The starting design was a 75-residue helical minibinder set against a bacterial phospholipase D.

Target sequence: MAPATDMPQLVIDAEHFTRVVSQGILQAKLSIDIATADFKAMLVPDGGGRRAVSIVRVLEKLARRGVEIRLLHAGTPSSAALVDLKRALPEKLTIRRCPRLHAKAVIIDCAWMYLGSANLTGAGLGAKGQGRRNFEWGICTTWPALIDGVLEQFNALWEGHRCTDCRRKDICPVPLEEPEL

Starting binder sequence: MSYVDEVVERAKKIAKESKNNDELFKEAGKLAEEVKNKKGVTKEQIKELKEKLRELSEETGDPKILIIDREIGKI

Predicted structure:
Amino acid sequence: MAPATDMPQLVIDAEHFTRVVSQGILQAKLSIDIATADFKAMLVPDGGGRRAVSIVRVLEKLARRGVEIRLLHAGTPSSAALVDLKRALPEKLTIRRCPRLHAKAVIIDCAWMYLGSANLTGAGLGAKGQGRRNFEWGICTTWPALIDGVLEQFNALWEGHRCTDCRRKDICPVPLEEPEL
Amino acid sequence: MSYVDEVVERAKKIAKESKNNDELFKEAGKLAEEVKNKKGVTKEQIKELKEKLRELSEETGDPKILIIDREIGKI
């Protein structure tokens, strides 16, 4: 009997790019929710395997096709260049910032989840070679209870519910970098 | 029929009838807003609703139900 589809599977090092990016993000049809403690543009194959493009451009293409993408990161506050980038993003691609976020998760179509150590970076989730990539460990799962649990935490941060009692405003000039919240 | 059951039936209709992602997200958002604004809805009812939506998704094999569940989770 095949294992249950919701049983967690281990994801080790180089498997992160294959399992999370190639088989996950690039295959999204409805939604992508990304939590990452550090966020850097990383290069991914352009579907044909002959060129690499920035992960941000891949996300833009998916958003223009109707995939709703939420990216929550804990990087430095937006530079002027990042503010300009955010203004040019498709409506379905939204980037928010919470400096207290240290979780790393990727949820695809609310039905598949990676949870582990890898940030959305070339050394974490990206395709850097074995001598240059980070050692990363995590799990992937289709287990609804685990996905819902992480989504609940993600949504609480994303919607600003944790900002009311936050005591780290010294490193957070604008909650979520969303002034209308 | 309970309010939770009414919302589940409406979610089923939205998932079945939405023609594209834009329509799905719009209708899912409208339903979530109605639930948020409904007087007397408890946290326990929201939890029951989300559990039933997950069950429905598994029964139908339709991931669009999970998008509606996500919008409810924003409450």
């Amino acid at each position: 009997m095949a294992p249950a589809t919701d049983m967690p599977q281990l994801v080790i090092d180089a498997e992160h790019f294959t399992r999370v990016v190639s088989q996950g993000i690039l295959q999204a049809k409805l939604s992508i929710d990304i939590a990452t403690a550090d966020f850097k543009a990383m290069l991914v194959p352009d579907g044909g395997g002959r060129r690499a493009v920035s992960i941000v451009r891949v996300l833009e293409k998916l958003a223009r096709r109707g995939v709703e993408i939420r990216l929550l990161h804990a990087g430095t506050p937006s530079s002027a260049a990042l503010v300009d980038l955010k203004r040019a993003l498709p409506e379905k691609l939204t980037i928010r910032r919470c400096p207290r976020l240290h979780a790393k998760a990727v949820i695809i179509d609310c039905a598949w989840m990676y949870l582990g150590s890898a940030n959305l970076t070339g050394a974490g989730l990206g395709a850097k070679g074995q001598g240059r990539r980070n050692f990363e460990w995590g799990i992937c799962t289709t287990w609804p209870a685990l996905i819902d649990g992480v989504l609940e935490q993600f949504n609480a941060l994303w919607e600003g519910h944790r900002c009311t009692d936050c005591r780290r405003k010294d490193i957070c000039p604008v909650p979520l970098e969303e002034p209308e919240l | 029929m309970s309010y939770v059951d009414e919302v589940v039936e409406r979610a089923k209709k939205i998932a079945k009838e939405s023609k594209n992602n834009d329509e799905l997200f719009k209708e899912a958002g409208k339903l979530a807003e109605e639930v948020k604004n409904k007087k007397g809805v408890t946290k326990e009812q929201i939890k029951e609703l989300k559990e039933k939506l997950r069950e429905l998704s598994e029964e139908t094999g339709d991931p669009k139900i999970l998008i509606i569940d996500r919008e409810i989770g924003k409450i």

All structures and binding effects described here were computed, and none was measured.

The binder's fourth helix made most of the contacts. P63, K64 and I67 gathered around the target's L30, L66 rested on the target's C110 and A111, and the binder's R70 formed salt bridges with the target's D33 and E68. From the second helix, N21 hydrogen-bonded to a target loop, D22 paired with the target's K92, and F25 lay against its E68. From the third, R54 reached the target's D148. Some like charges also sat close together, including the binder's D69 and the target's D148.

The first candidate, L24F, ranked about the same as the starting design. The leucine, in the second helix, had only grazed the target's L30, and the phenylalanine found no lasting contact. The binder's I67 picked up the target's C110, but with no net gain the mutation was set aside.

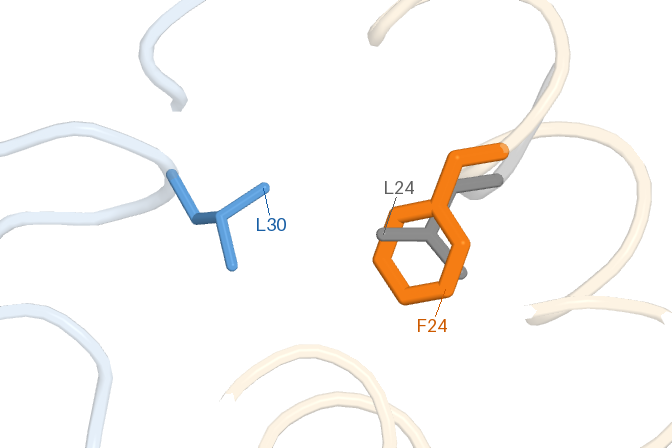
L24F beside the target's L30, with the old side chain in gray, the new one in orange and target residues in blue. Dashes in these pictures mark polar contacts in a single prediction; the text goes by what most predictions agree on, which may be fewer bonds.

N21Y was predicted to weaken binding greatly. The asparagine had hydrogen-bonded to the backbone of the target's K29 and G66 while nestling against G66, and with tyrosine the binder could not be placed reliably. A short amide suits exposed backbone at close range, and a long aromatic side chain probably could not reproduce that geometry.

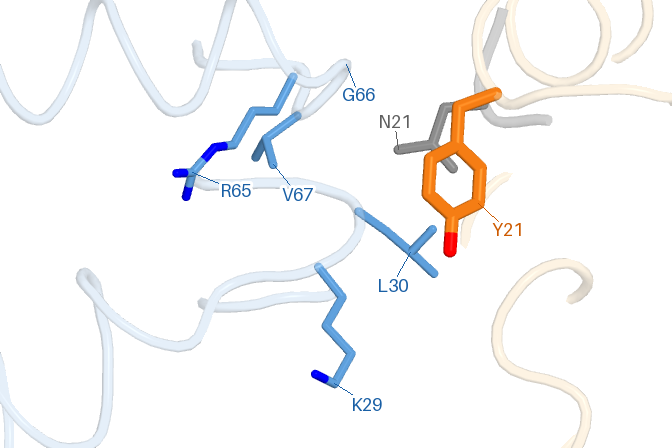
N21Y with the target's K29, L30, R65, G66 and V67.

L66Y ranked far worse than the starting design. Leucine had lain against the target's C110 and A111, a small nonpolar patch, whereas the tyrosine variant gave no trustworthy arrangement of the complex. The patch may be a poor match for a rigid ring tipped with a hydroxyl.

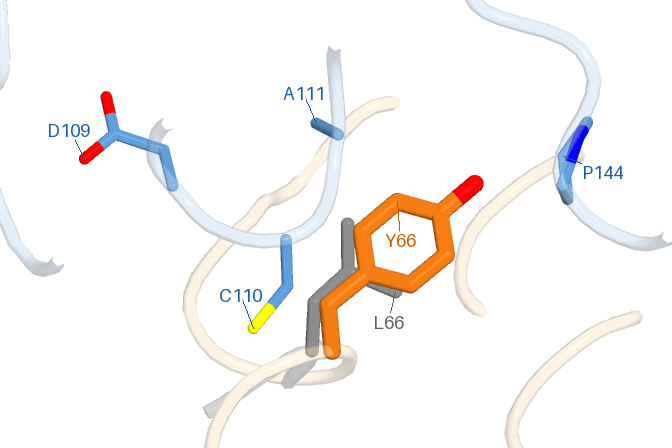
L66Y with the target's D109, C110, A111 and P144.

With R54E, predicted binding fell sharply. Arginine had formed a salt bridge with the target's D148, hydrogen-bonded to the backbone of C110 and leaned on P144. No dependable pose emerged for the glutamate variant, plausibly because it removed those polar interactions and brought a negative charge toward an aspartate.

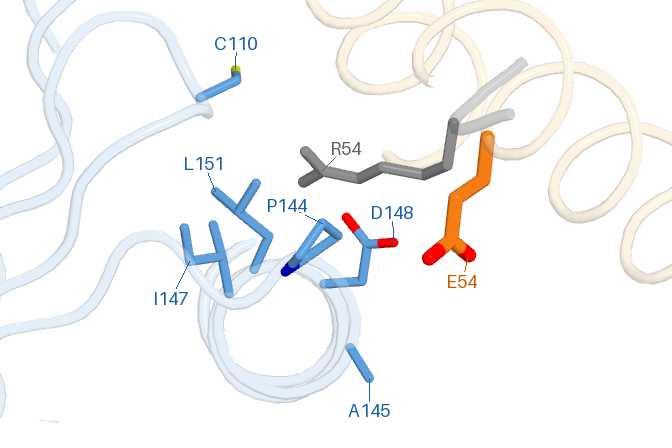
R54E with the target's C110, P144, A145 and D148 among the residues shown.

F25Y left the ranking essentially unchanged. The ring still lay on the target's E68, and the tyrosine added a hydrogen bond to the backbone of L30. Meanwhile, packing was lost between the binder's R70 and the target's R70, and between the binder's K74 and the target's E159. Gain and loss may have cancelled, and phenylalanine stayed.

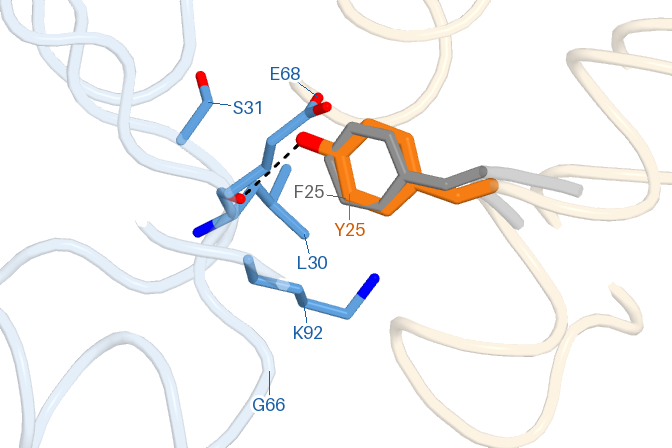
F25Y with the target's L30, S31, G66, E68 and K92.

G73S made no appreciable difference to predicted binding. Near the end of the fourth helix, serine merely brushed the target's N155, as glycine had, and the binder's K74 slipped off the target's E159. The hydroxyl apparently found no useful partner, and the mutation was not kept.

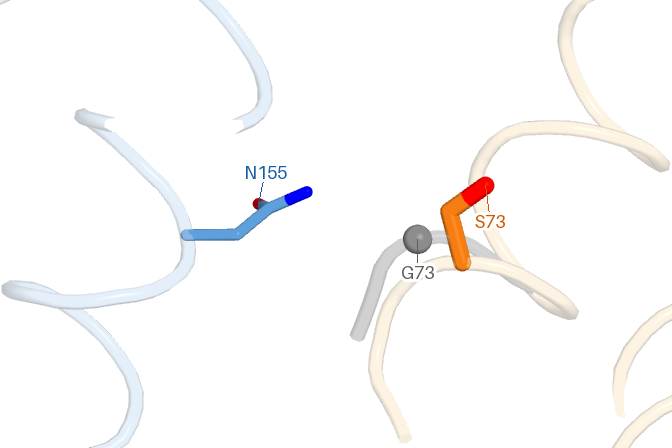
G73S beside the target's N155.

P63K ranked better and became the running best. Proline had touched the target's L30, while lysine lay against A111 instead. Its long hydrocarbon stem can cover a small nonpolar residue, and its positive tip suits the neighborhood of the target's acidic D109. Either feature may have helped, although no salt bridge was evident at this stage.

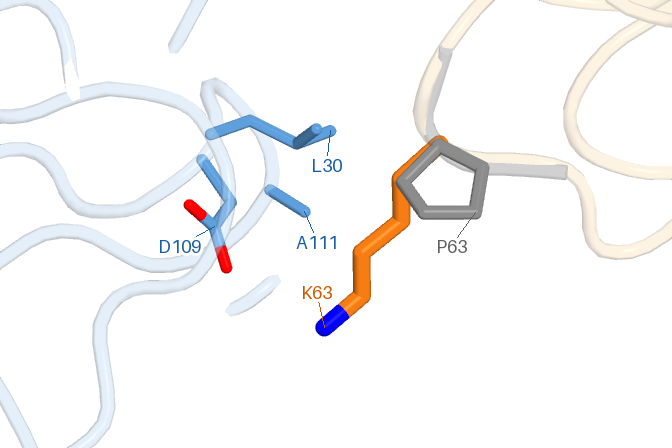
P63K with the target's L30, D109 and A111.

Added to that design, G73F ranked level with the running best. The ring made no stable contact, giving up even glycine's faint touch on the target's N155. Elsewhere, the binder's K63 formed a salt bridge with the target's D109, while R54 lost its packing against the target's D148. Glycine was retained.

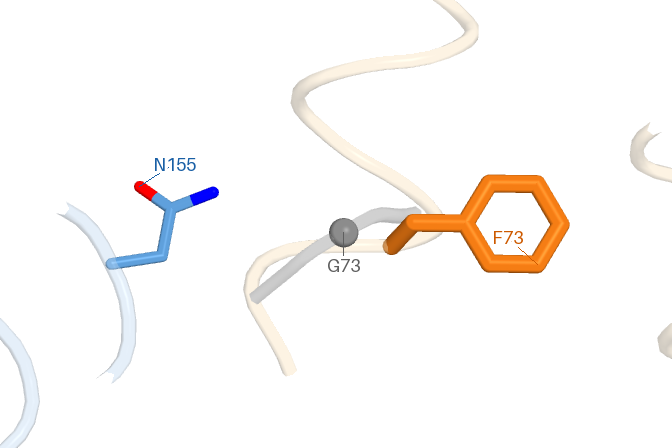
G73F beside the target's N155.

I67T was predicted to weaken binding. Isoleucine had packed against the target's L30, which the smaller, more polar threonine scarcely reached. The binder's R70 traded packing on the target's R70 for S31, and the backbone of its G73 gained a hydrogen bond to the target's N155. These shifts apparently did not repay the lost hydrophobic contact.

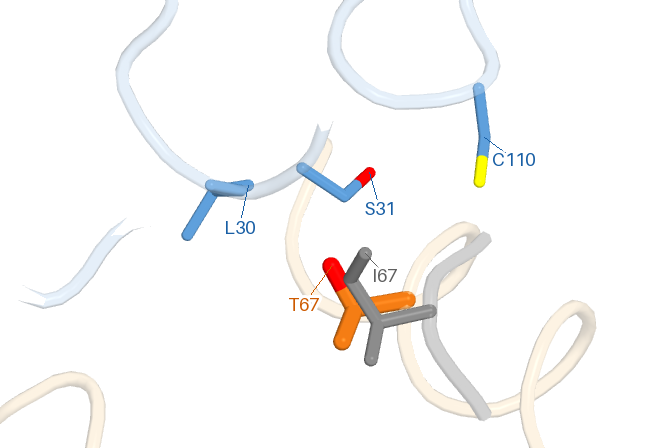
I67T with the target's L30, S31 and C110.

The next candidate combined K39S and E58V, and it ranked better, so both were carried forward. Position 39, in a binder loop, had no sustained contact with the target in either form. At position 58, in the third helix, valine only skimmed the target's P144, as glutamate had. The gains appeared elsewhere: R54 settled onto the target's A145, and K63 both packed against and formed a salt bridge with the target's D109. Removing a negative charge near an acidic surface might have helped, but neither mutation was tested alone, so neither can be given the credit.

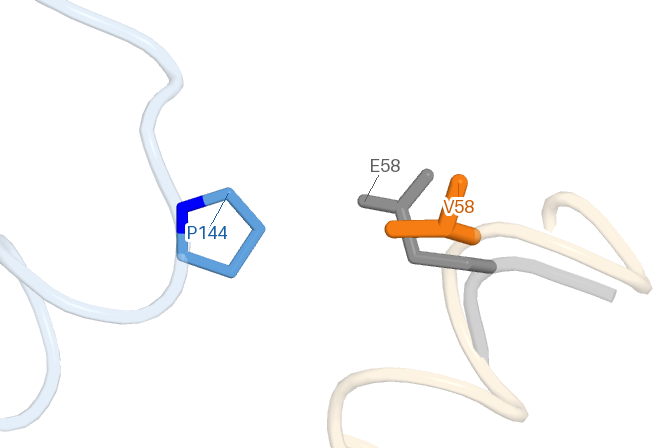
E58V beside the target's P144.

N21D together with L66I ranked far below the running best. The originals had held the target's K29 and G66 backbone and its C110 and A111 patch, respectively, and the double variant had no convincing pose. Aspartate lacks asparagine's side-chain hydrogen-bond donor, while isoleucine branches closer to the backbone than leucine does. Either change, or both, could have been responsible.

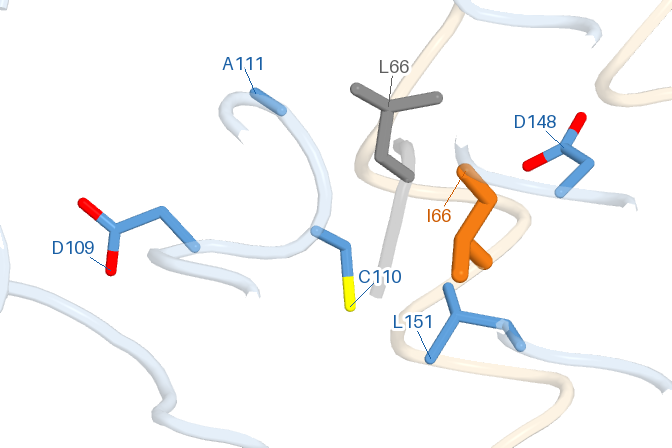
L66I with the target's D109, C110, A111, D148 and L151.

R54Y was predicted to weaken binding severely. In the running best, arginine stretched across the target's P144, A145 and D148 and formed a salt bridge with the last of these. With tyrosine, the binder's placement became uncertain. Since a neutral ring and an acid had both fared badly here, the position seemed to depend on arginine's positive charge and flexible reach.

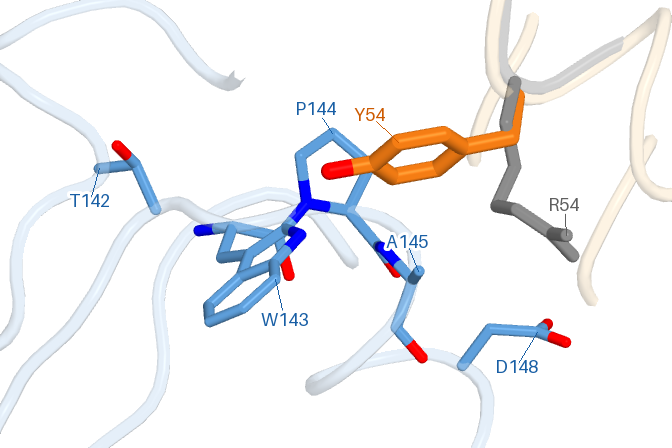
R54Y laid onto the earlier design's pose, with the target's W143, P144, A145 and D148 among the residues shown.

G73L ranked worse than the running best. Where glycine had just grazed the target's N155, leucine packed against L151. However, the binder lost the contact of F25 with the target's L30, the salt bridge from K50 to D148, and the contact of R54 with A145. Accommodating the new contact may have shifted the binder. Bulk alone would not explain it, since phenylalanine had been tolerated in an earlier design.

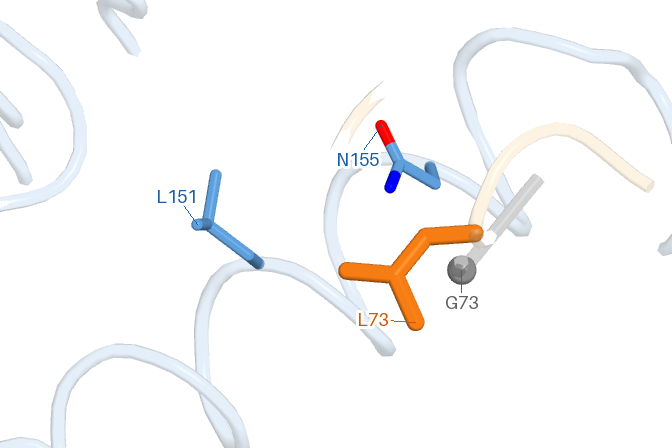
G73L with the target's L151 and N155.

D69N was predicted to strengthen binding and joined the running best. The aspartate, in the fourth helix, had sat close to the target's D148, with both carrying negative charge. Asparagine kept nearly the same shape and hydrogen-bonded to D148, probably turning a repulsion into an attraction. The binder's I67 also gained packing on the target's C110, and K74 on the target's E159.

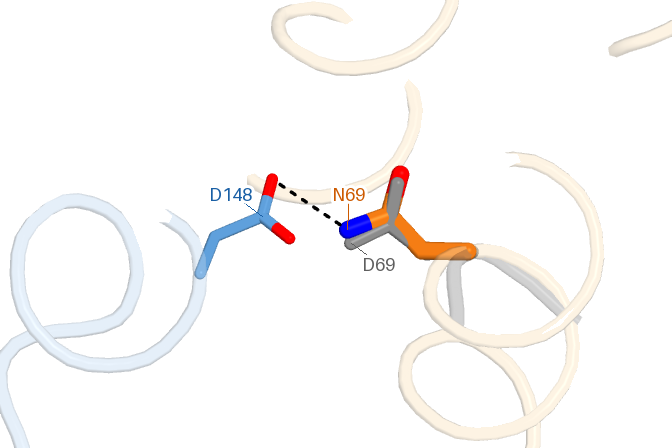
D69N beside the target's D148.

L66N brought a large drop in rank. Asparagine still touched the target's C110 but no longer covered A111. The binder's R54 regained a hydrogen bond to the target's C110 backbone while leaving A145, K50 lost its salt bridge to D148, and I67 came away from C110. A polar amide was probably a poor substitute for leucine on this nonpolar patch.

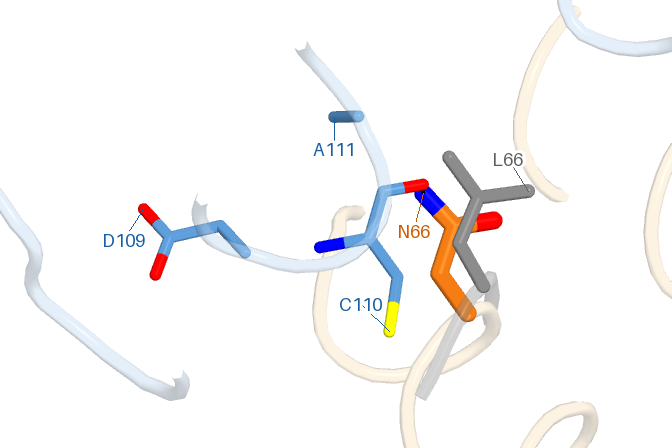
L66N with the target's D109, C110 and A111.

L66Y, now made in the running best, again ranked far worse. This time tyrosine packed on the target's C110 and A111, just as leucine had. The binder's V58 gained contact with the target's P144, and K64 lost contact with the target's L30. These modest differences do not explain so large a drop, though the results at position 66 together suggest that leucine's shape and nonpolar character both mattered.

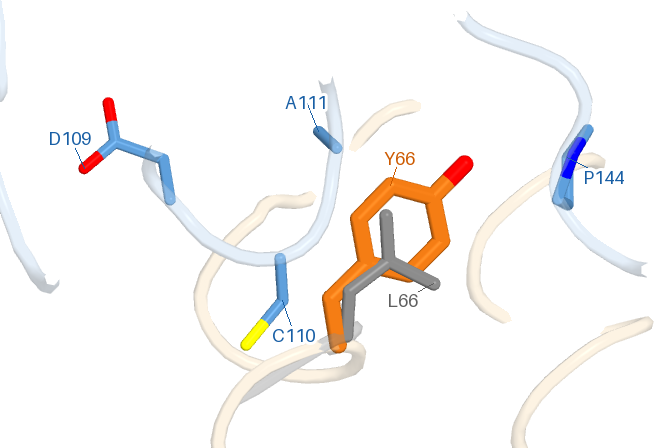
L66Y with the target's D109, C110, A111 and P144.

The best design overall carried K39S, E58V, P63K and D69N. It ranked far better than the start, and its interface was predicted with confidence.

Final binder sequence: MSYVDEVVERAKKIAKESKNNDELFKEAGKLAEEVKNKSGVTKEQIKELKEKLRELSVETGDKKILIINREIGKI

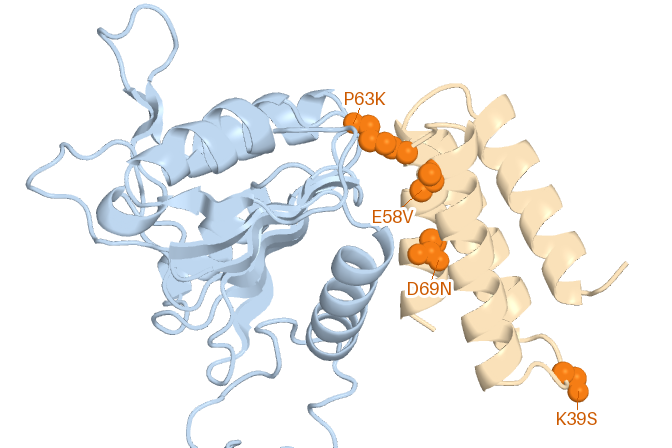
The final complex, with the target in pale blue, the binder in pale orange and the side chains that differ from the start as orange spheres.

Against this target, the predictions favored a binder with a closely fitted hydrophobic center: leucine at 66 on the target's C110 and A111, and isoleucine at 67 on its L30 and C110. Around that center they favored partners for the target's acidic groups. Its D148 was best served by the binder's arginine at 54 and a neutral hydrogen-bond donor at 69, with K50 alongside, while lysine at 63 suited its D109 and A111. On the second helix, the predictions favored asparagine at 21 for the target's loop backbone and accepted either phenylalanine or tyrosine at 25. The salt bridges from the binder's D22 and R70 also featured in the final interface, though neither residue was varied.

The predictions disfavored negative charge facing the target's D148, tyrosine at binder positions 21, 54 or 66, and small polar replacements at 66 or 67. Larger side chains at 24 and 73 brought no gain, and a new contact was of little predicted value when established ones were lost with it.